# A nanobody against a DUF736 domain: design review

The site on this DUF736 domain-containing protein from Alphaproteobacteria posed a mixed chemical problem. Its strands exposed aromatic and aliphatic side chains, while the adjoining loops carried charges and amides. A nanobody had to cover the nonpolar surface while leaving the polar groups either a partner or access to water.

Target sequence: MATIGTFSQKEGKWTGTIRTMTINVKAQMVPVAEPVEDGPAFRIFAGGAELGAAWREESKDGETPYLAVKLDDPGFDKPIRAAFFEKEEDGSGVLVWNRQKLN

Starting nanobody: EVQLVESGGGLVQPGGSLRLSCAASGFLVRENFMSWVRQAPGKGLEWIGRINIVAYLNYNPSLKSLVTISRDNSKNTLYLQMNSLRAEDTATYYCAKEIIIIDSDGLETIMDYWGQGTTVTVSS

Co-folded model of the target and the binder:
């Protein structure tokens, strides 16, 4: 399990960095002005490029709220799926990724 | 090497209080989901609660009024404060490290390590 991004919130917008061995970008999570049920809560940008979106979700056991993040770009071999956890007390948040082995 | 060592168990009278500790090594408590679980004699495992990497707390609703989970990141240690203990709280108490699994179906957690436990006996 790895933290691949750190973000801070100002006026509903998250700004931070996504950093891995192959990705090092400043990124923004911009709230959707009129979100629809089951639609994304945020759109995600790096500079002028849209990288993906985030959806408000709860873990399968219903106990843990998070943002389900999907990042995709023509330069990626596969879409990146990650979870974003918000620390409400100071407006910080972390983007977490974990490689999974299906079996 | 990942290790979890629970301590602070013992004999306590009904209505008493007890604080359990879980010393972690080989990983950082602040970077993981951490849970407390108990097993009463002859019973199955009962989940008590969880603290996540942003200190968000979840509790088993039936235990929420009796317990408080906290951590000290500088000591890499997880705590369970228990109050107003009853005979039915007699159990072995375990701390566990959890990992998250993220896929197209959503997010779940798996307890990948836990300790040998510390025993709490509530008796007059």
């Amino acid at each position: 399990m790895a933290t691949i991004g750190t973000f801070s919130q100002k006026e509903g917008k998250w700004t931070g960095t996504i950093r891995t061995m192959t990705i090092n970008v400043k990124a923004q999570m911009v709230p959707v002005a009129e979100p629809v049920e089951d639609g994304p809560a945020f759109r995600i940008f790096a500079g002028g490029a849209e990288l993906g979106a985030a959806w408000r979700e709860e873990s399968k056991d219903g106990e843990t709220p998070y943002l389900a993040v999907k990042l995709d770009d023509p330069g990626f071999d596969k879409p990146i799926r990650a979870a974003f956890f918000e620390k409400e007390e100071d407006g910080s948040g972390v983007l977490v990724w974990n490689r999974q082995k299906l079996n | 090497e990942v290790q979890l060592v629970e301590s602070g168990g013992g004999l306590v009278q009904p209505g008493g209080s007890l604080r359990l500790s879980c010393a972690a090594s080989g990983f950082l408590v602040r970077e993981n989901f951490m849970s407390w679980v108990r097993q009463a004699p002859g019973k199955g495992l009962e989940w008590i609660g969880r603290i996540n990497i942003v200190a968000y707390l979840n509790y088993n609703p039936s235990l929420k009024s009796l317990v408080t989970i906290s951590r000290d990141n500088s000591k890499n240690t997880l705590y369970l404060q228990m109050n107003s203990l009853r005979a039915e709280d007699t159990a072995t108490y375990y701390c566990a490290k959890e990992i998250i699994i993220i896929d197209s179906d959503g997010l779940e957690t798996i307890m990948d390590y836990w300790g040998q436990g510390t025993t709490v006996t509530v008796s007059s």

Nothing was measured at the bench, and all structures and binding outcomes were computed. Residues are numbered sequentially along each chain, without an antibody numbering scheme. Each mutant was made from, and compared with, the best design at that point, called the template.

## The CDR3 tip and the nonpolar face of CDR2

The mutant with Gly106 to Arg, in CDR3, was predicted to perform on par with the template. The glycine had only grazed the target's Lys60 and Tyr66. Arginine lay against Lys60, which also gained a salt bridge to binder Glu108, and binder Ile102 reached target Trp97. These added contacts brought no evident advantage, and glycine stayed.

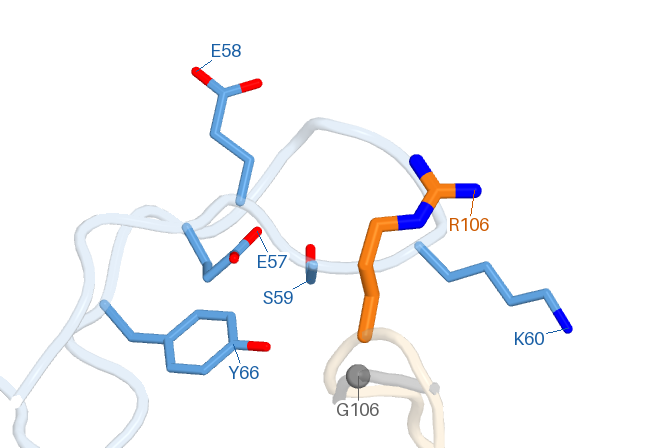
Gly106 to Arg, with the old residue in gray, the new one in orange and target residues, including Lys60 and Tyr66, in blue. Each close-up shows one of several predicted models, with close polar atoms joined by dashes; only those that persist from model to model count as bonds in the text.

Ile53 to Phe, in CDR2, was very harmful to predicted binding. Isoleucine had rested against Phe85 and Val94 on the target's strands, whereas the mutant could not be placed reliably on the target. Both side chains are nonpolar, so the likely difficulty was the size and shape of the ring.

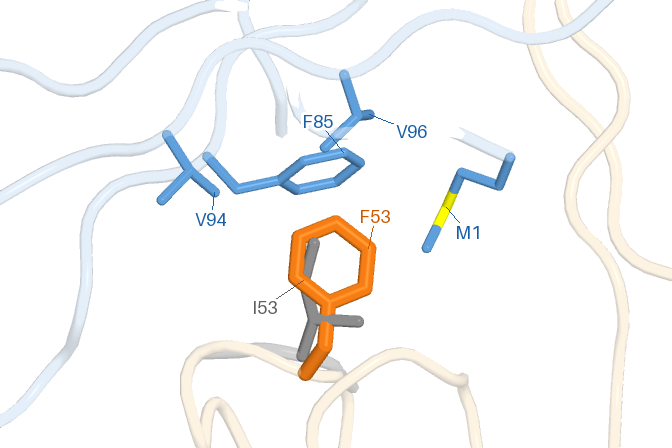
Ile53 to Phe near target Phe85, Val94 and Val96.

## The CDR3 base and the CDR2 flank

Ile99 to Asn, Ile100 to Leu and Thr109 to Pro, all in CDR3, were together expected to render the binder more potent, and this mutant became the template. Asn99 formed a hydrogen bond with target Asn98, which isoleucine had scarcely reached. Leu100 kept the contacts with target Met1 and Phe85 and the backbone hydrogen bond to Asn98, but gave up Val96. Pro109 met target Asp61, where threonine had found no lasting partner.

Nearby, binder Ile102 exchanged target Arg81 for Val96 and Trp97, and binder Asp103 came against target Gln100. This mutant alone could not show which substitution mattered.

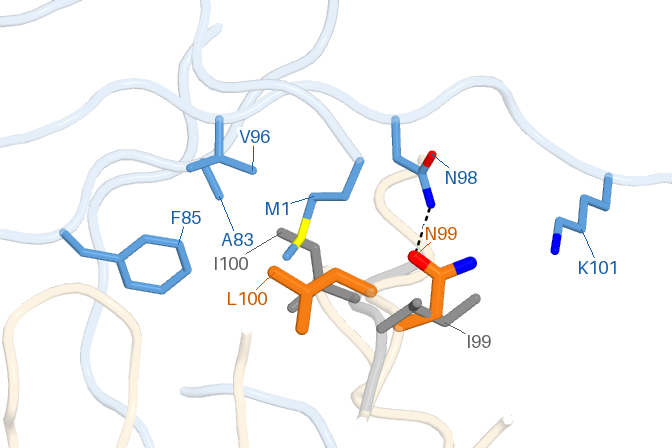
Ile99 to Asn and Ile100 to Leu near target Met1, Phe85 and Asn98.

Asn58 to Ala, in CDR2, was predicted to strengthen binding and was carried forward. Asparagine had leaned on target Glu63 and hydrogen-bonded to its backbone, while alanine made only a glancing contact. The lost contacts did not explain the gain. Possibly the hydrogen bond had not repaid the cost of stripping water from the amide and holding the target loop in place.

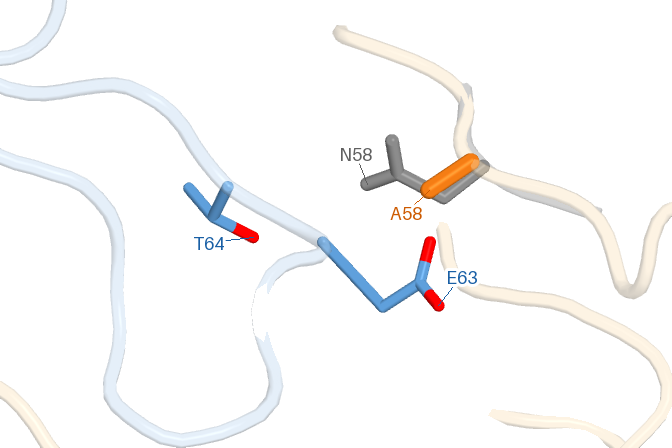
Asn58 to Ala beside target Glu63 and Thr64.

With Ala58 to His and Leu100 to Val, the modelled hold on the target was much looser than the template's. Histidine restored the hydrogen bond to the backbone of target Glu63 and pressed against Glu63 and Thr64, and binder Glu108 paired with target Lys60. The shorter valine retained target Met1 and the backbone bond to Asn98 but lost Phe85. Either that gap or the renewed bulk at binder position 58 could have been responsible.

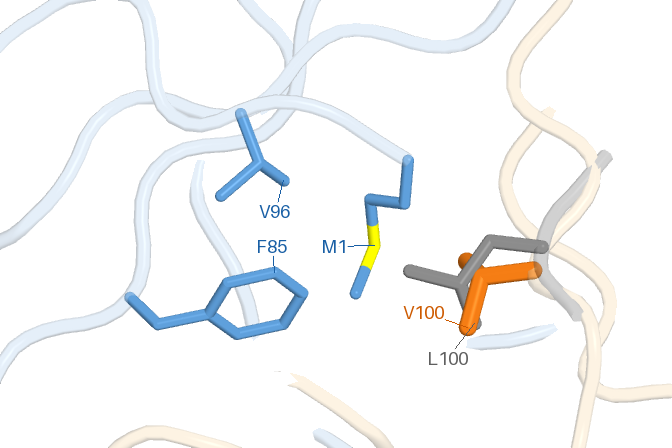
Leu100 to Val near target Met1, Phe85 and Val96.

When Ala58 to Arg, Tyr59 to Ala and Leu100 to Ser were made together, predicted affinity fell sharply. No trustworthy bound arrangement emerged, so only the old contacts could be read. Binder Ala58 and Tyr59 had both skimmed target Glu63, and Leu100 had covered target Met1 and Phe85. A small, polar serine seemed poorly suited to that patch, although the CDR2 substitutions may also have contributed.

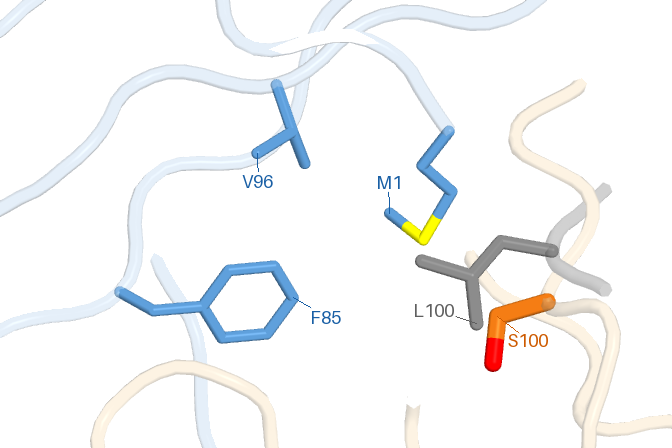
Leu100 to Ser near target Met1, Phe85 and Val96.

## The two arms of CDR3

The mutant combining Leu100 to Phe, Ile102 to Glu and Asp105 to Glu was predicted to perform far worse than the template, and its position on the target was uncertain. Binder Ile102 had sat among target Ala82, Ala83, Val96 and Trp97, where burying a carboxylate would probably be costly. The ring at binder position 100 may have added strain beside target Met1 and Phe85. Binder Asp105 had had only a faint contact with target Lys60 to lose.

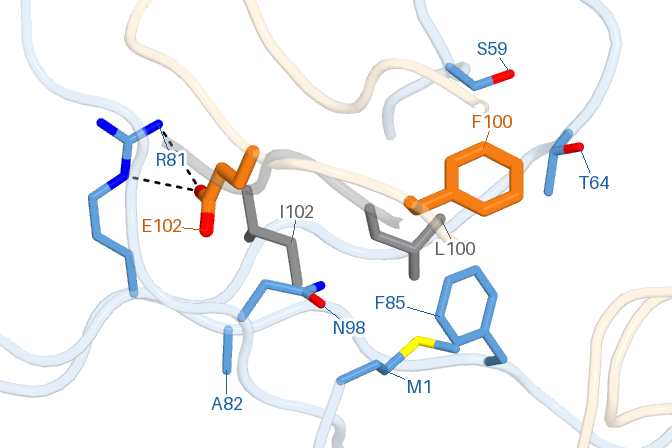
Ile102 to Glu and Leu100 to Phe, with target Met1, Arg81, Ala82 and Phe85.

Asn99 to Ile, a return to the starting residue, was harmful to computed binding. The hydrogen bond to target Asn98 gave way to a marginal contact, and binder Ile102 lost target Ala83. Because it was made alone, this substitution showed that Asn99 contributed in its own right, most plausibly by offering a polar partner to the target's asparagine.

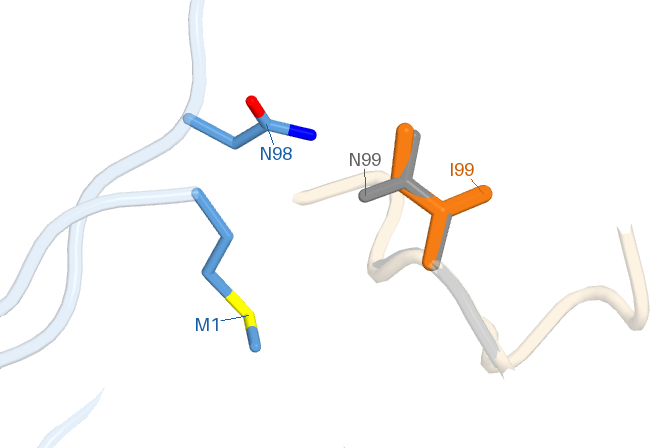
Asn99 to Ile beside target Asn98 and Met1.

Ala58 to Arg, Leu100 to Ser and Pro109 to Tyr were expected to leave the binder far less potent, and they yielded no dependable model of the complex. In the template, Pro109 had nestled against target Ser59 and Asp61. The other two substitutions had already appeared together in a mutant with a large loss, so little could be concluded about tyrosine itself.

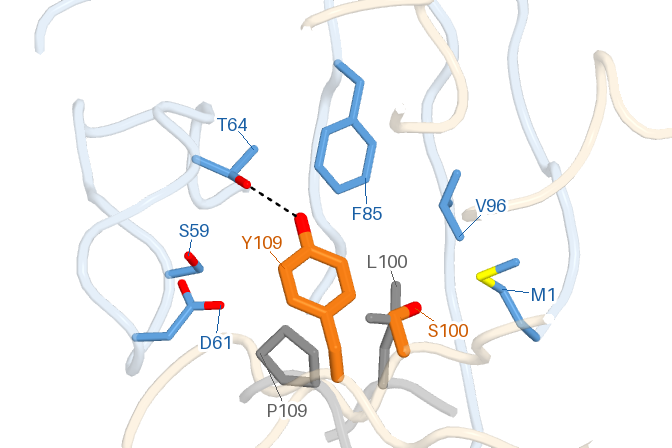
Pro109 to Tyr and Leu100 to Ser, with target Ser59, Asp61, Met1 and Phe85.

## The interface margins and the strand surface

Asn52 to Thr in CDR2 and Ile110 to Tyr in CDR3 were jointly predicted to strengthen binding, and both entered the template. Asn52 had brushed target Thr64 and Phe85, and threonine brushed only Thr64. Neither residue at binder position 110 made a persistent contact with the target.

Elsewhere, binder Arg50 gained a hydrogen bond to target Thr64, while binder Ser104 and Pro109 eased away from target Arg81 and Asp61, respectively. The benefit may have come indirectly, through the shape of the binder's loops, and could not be assigned to either substitution.

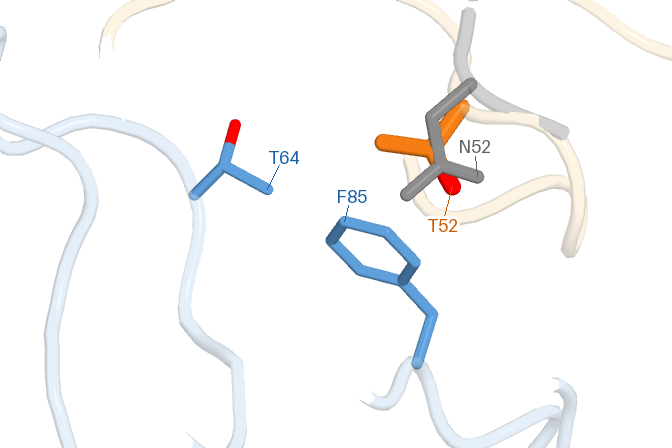
Asn52 to Thr near target Thr64 and Phe85.

Judged against this template, the mutant with Leu100 to Phe and Ser104 to Tyr had a looser predicted hold. Phenylalanine kept leucine's contacts and added target Val96. Tyrosine settled against target Arg81, which serine had hardly met, and binder Asp103 and Asp105 both formed salt bridges with target Lys60. However, binder Ile102 left target Ala83 and Val96 for Arg81. One reading was that the added bulk drew Ile102 out of its nonpolar seat, at a cost the new contacts did not cover.

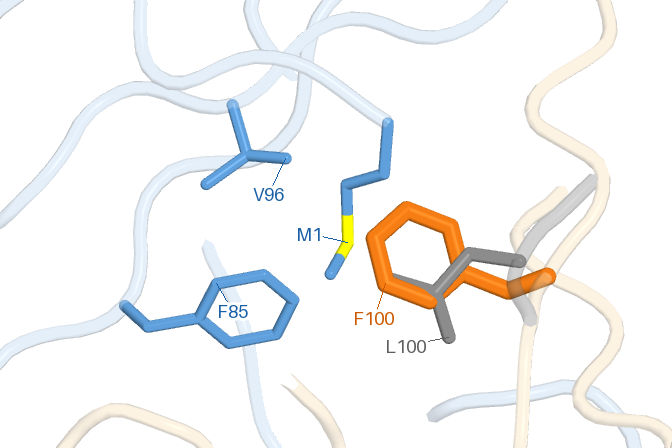
Leu100 to Phe near target Met1, Phe85 and Val96.

With Arg50 to Tyr in CDR2 and Ile102 to His in CDR3, computed affinity dropped steeply, and the binding geometry could not be established. Tyrosine could not reproduce arginine's salt bridge with target Asp61. Histidine put a polar ring where isoleucine had fitted against target Ala82, Ala83, Val96 and Trp97. Either mismatch might have accounted for the loss.

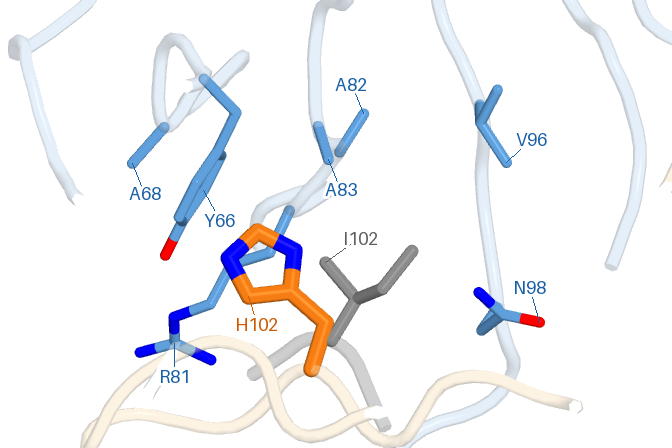
Ile102 to His near target Ala82, Ala83 and Val96.

The Ser104 to Glu mutant was predicted to perform about as well as the template, and serine was retained. Although target Arg81 offered an opposite charge, glutamate touched it as lightly as serine had and formed no salt bridge. This part of the CDR3 tip probably remained largely in water.

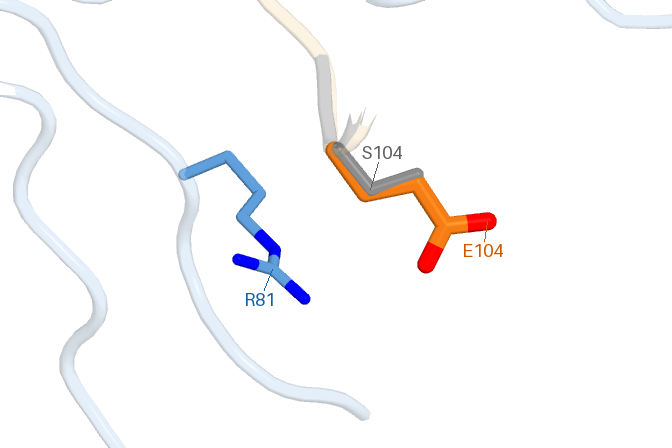
Ser104 to Glu beside target Arg81.

## Contacts along the target's loops

Leu107 to Trp, in CDR3, was severely harmful to predicted binding. Leucine had lain against target Ser59, Tyr66 and Phe85, with its backbone hydrogen-bonded to Tyr66 and to the backbone of Lys60. Tryptophan kept all of this and added target Thr64, but the surrounding contacts shifted.

Binder Ile53 lost target Phe85, and binder Ile102 traded target Ala83 for Arg81. Binder Phe33 lost target Thr64 and gained Met1, while binder Tyr56 picked up Thr64. The indole appeared to have been accommodated at the expense of packing elsewhere.

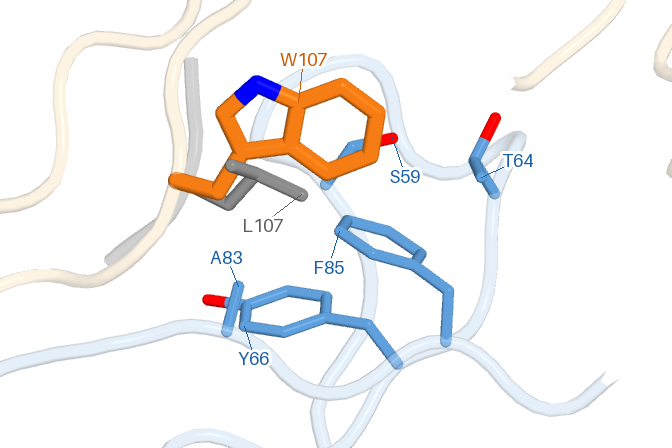
Leu107 to Trp among target Ser59, Thr64, Tyr66 and Phe85.

The mutant carrying Arg50 to Gln, Ser104 to Ala and Pro109 to His had a far looser modelled grip than the template. Glutamine preserved the hydrogen bond to target Thr64 but not the salt bridge with Asp61. Histidine replaced proline's packing against target Ser59 with tenuous contacts along that loop. New contacts of binder Ala104 with target Arg81, and binder Glu108 with target Lys60, did not compensate. The missing charge at binder position 50 was a plausible cause, though it was not tested alone.

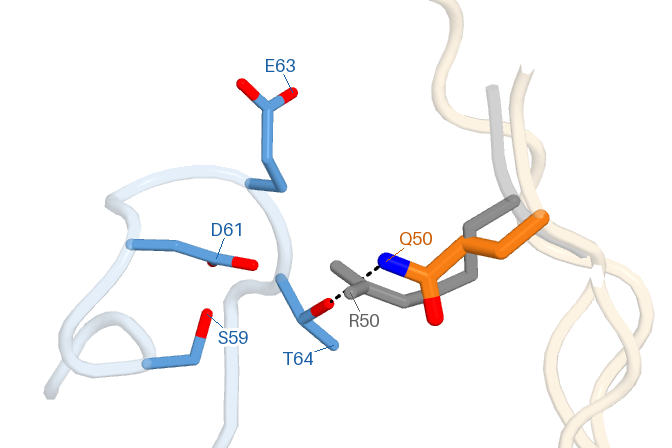
Arg50 to Gln near target Asp61, Glu63 and Thr64.

Asn99 to Ile, Asp103 to Arg and Asp105 to Lys, all in CDR3, were predicted to weaken binding greatly. Ile99 lost the hydrogen bond to target Asn98, Arg103 only skirted the target's Gln100 where aspartate had packed, and Lys105 lost aspartate's light touch on target Lys60. Binder Ile53 and Leu107 also parted from target Phe85, and binder Ile102 from target Ala83. Isoleucine at position 99 had already been unfavorable alone, and repulsion of the new positive charges by target Lys60 and Arg81 may have deepened the loss.

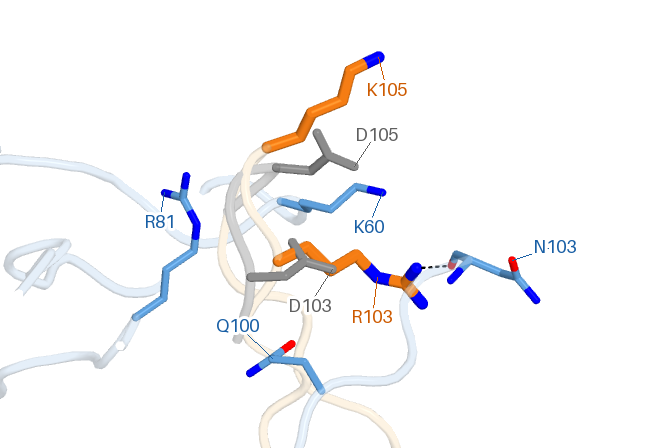
Asp103 to Arg and Asp105 to Lys, with target Lys60, Arg81, Gln100 and Asn103.

## The interface as a whole

The best design of the series carried Asn52 to Thr, Asn58 to Ala, Ile99 to Asn, Ile100 to Leu, Thr109 to Pro and Ile110 to Tyr. It was predicted to bind far better than the starting nanobody, and its interface was modelled with confidence.

Final sequence: EVQLVESGGGLVQPGGSLRLSCAASGFLVRENFMSWVRQAPGKGLEWIGRITIVAYLAYNPSLKSLVTISRDNSKNTLYLQMNSLRAEDTATYYCAKENLIIDSDGLEPYMDYWGQGTTVTVSS

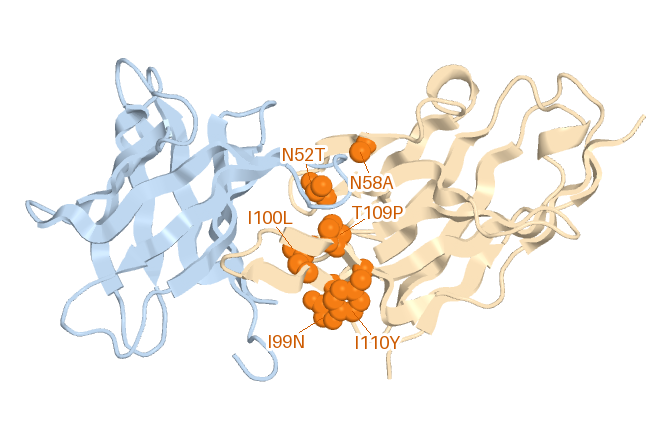
The final complex, with the target in pale blue, the binder in pale orange and the side chains that differ from the start as orange spheres.

The predictions favored medium-sized aliphatic side chains over the target's strands. Binder Ile53, Val54, Leu100 and Leu107 joined Phe33 around target Phe85, while binder Ile102 covered target Ala82, Ala83, Val96 and Trp97. A larger aromatic residue at binder position 53 or 107 was enough for a large predicted loss. Mutants with Val, Ser or Phe at 100, or Glu or His at 102, also fared worse, though always alongside other substitutions.

At the target's loops, the predictions favored binder Asn99 opposite target Asn98 and a small residue, alanine, at binder position 58 beside target Glu63. Less directly, they supported keeping binder Arg50 paired with target Asp61, retaining binder Pro109 and the combination of Thr52 and Tyr110, and avoiding positive charges at 103 and 105. Glu at binder position 104 and Arg at 106 were tolerated without benefit. Across the series, the predictions favored preserving the fit around target Phe85 and Ala83 over adding bulk or peripheral salt bridges.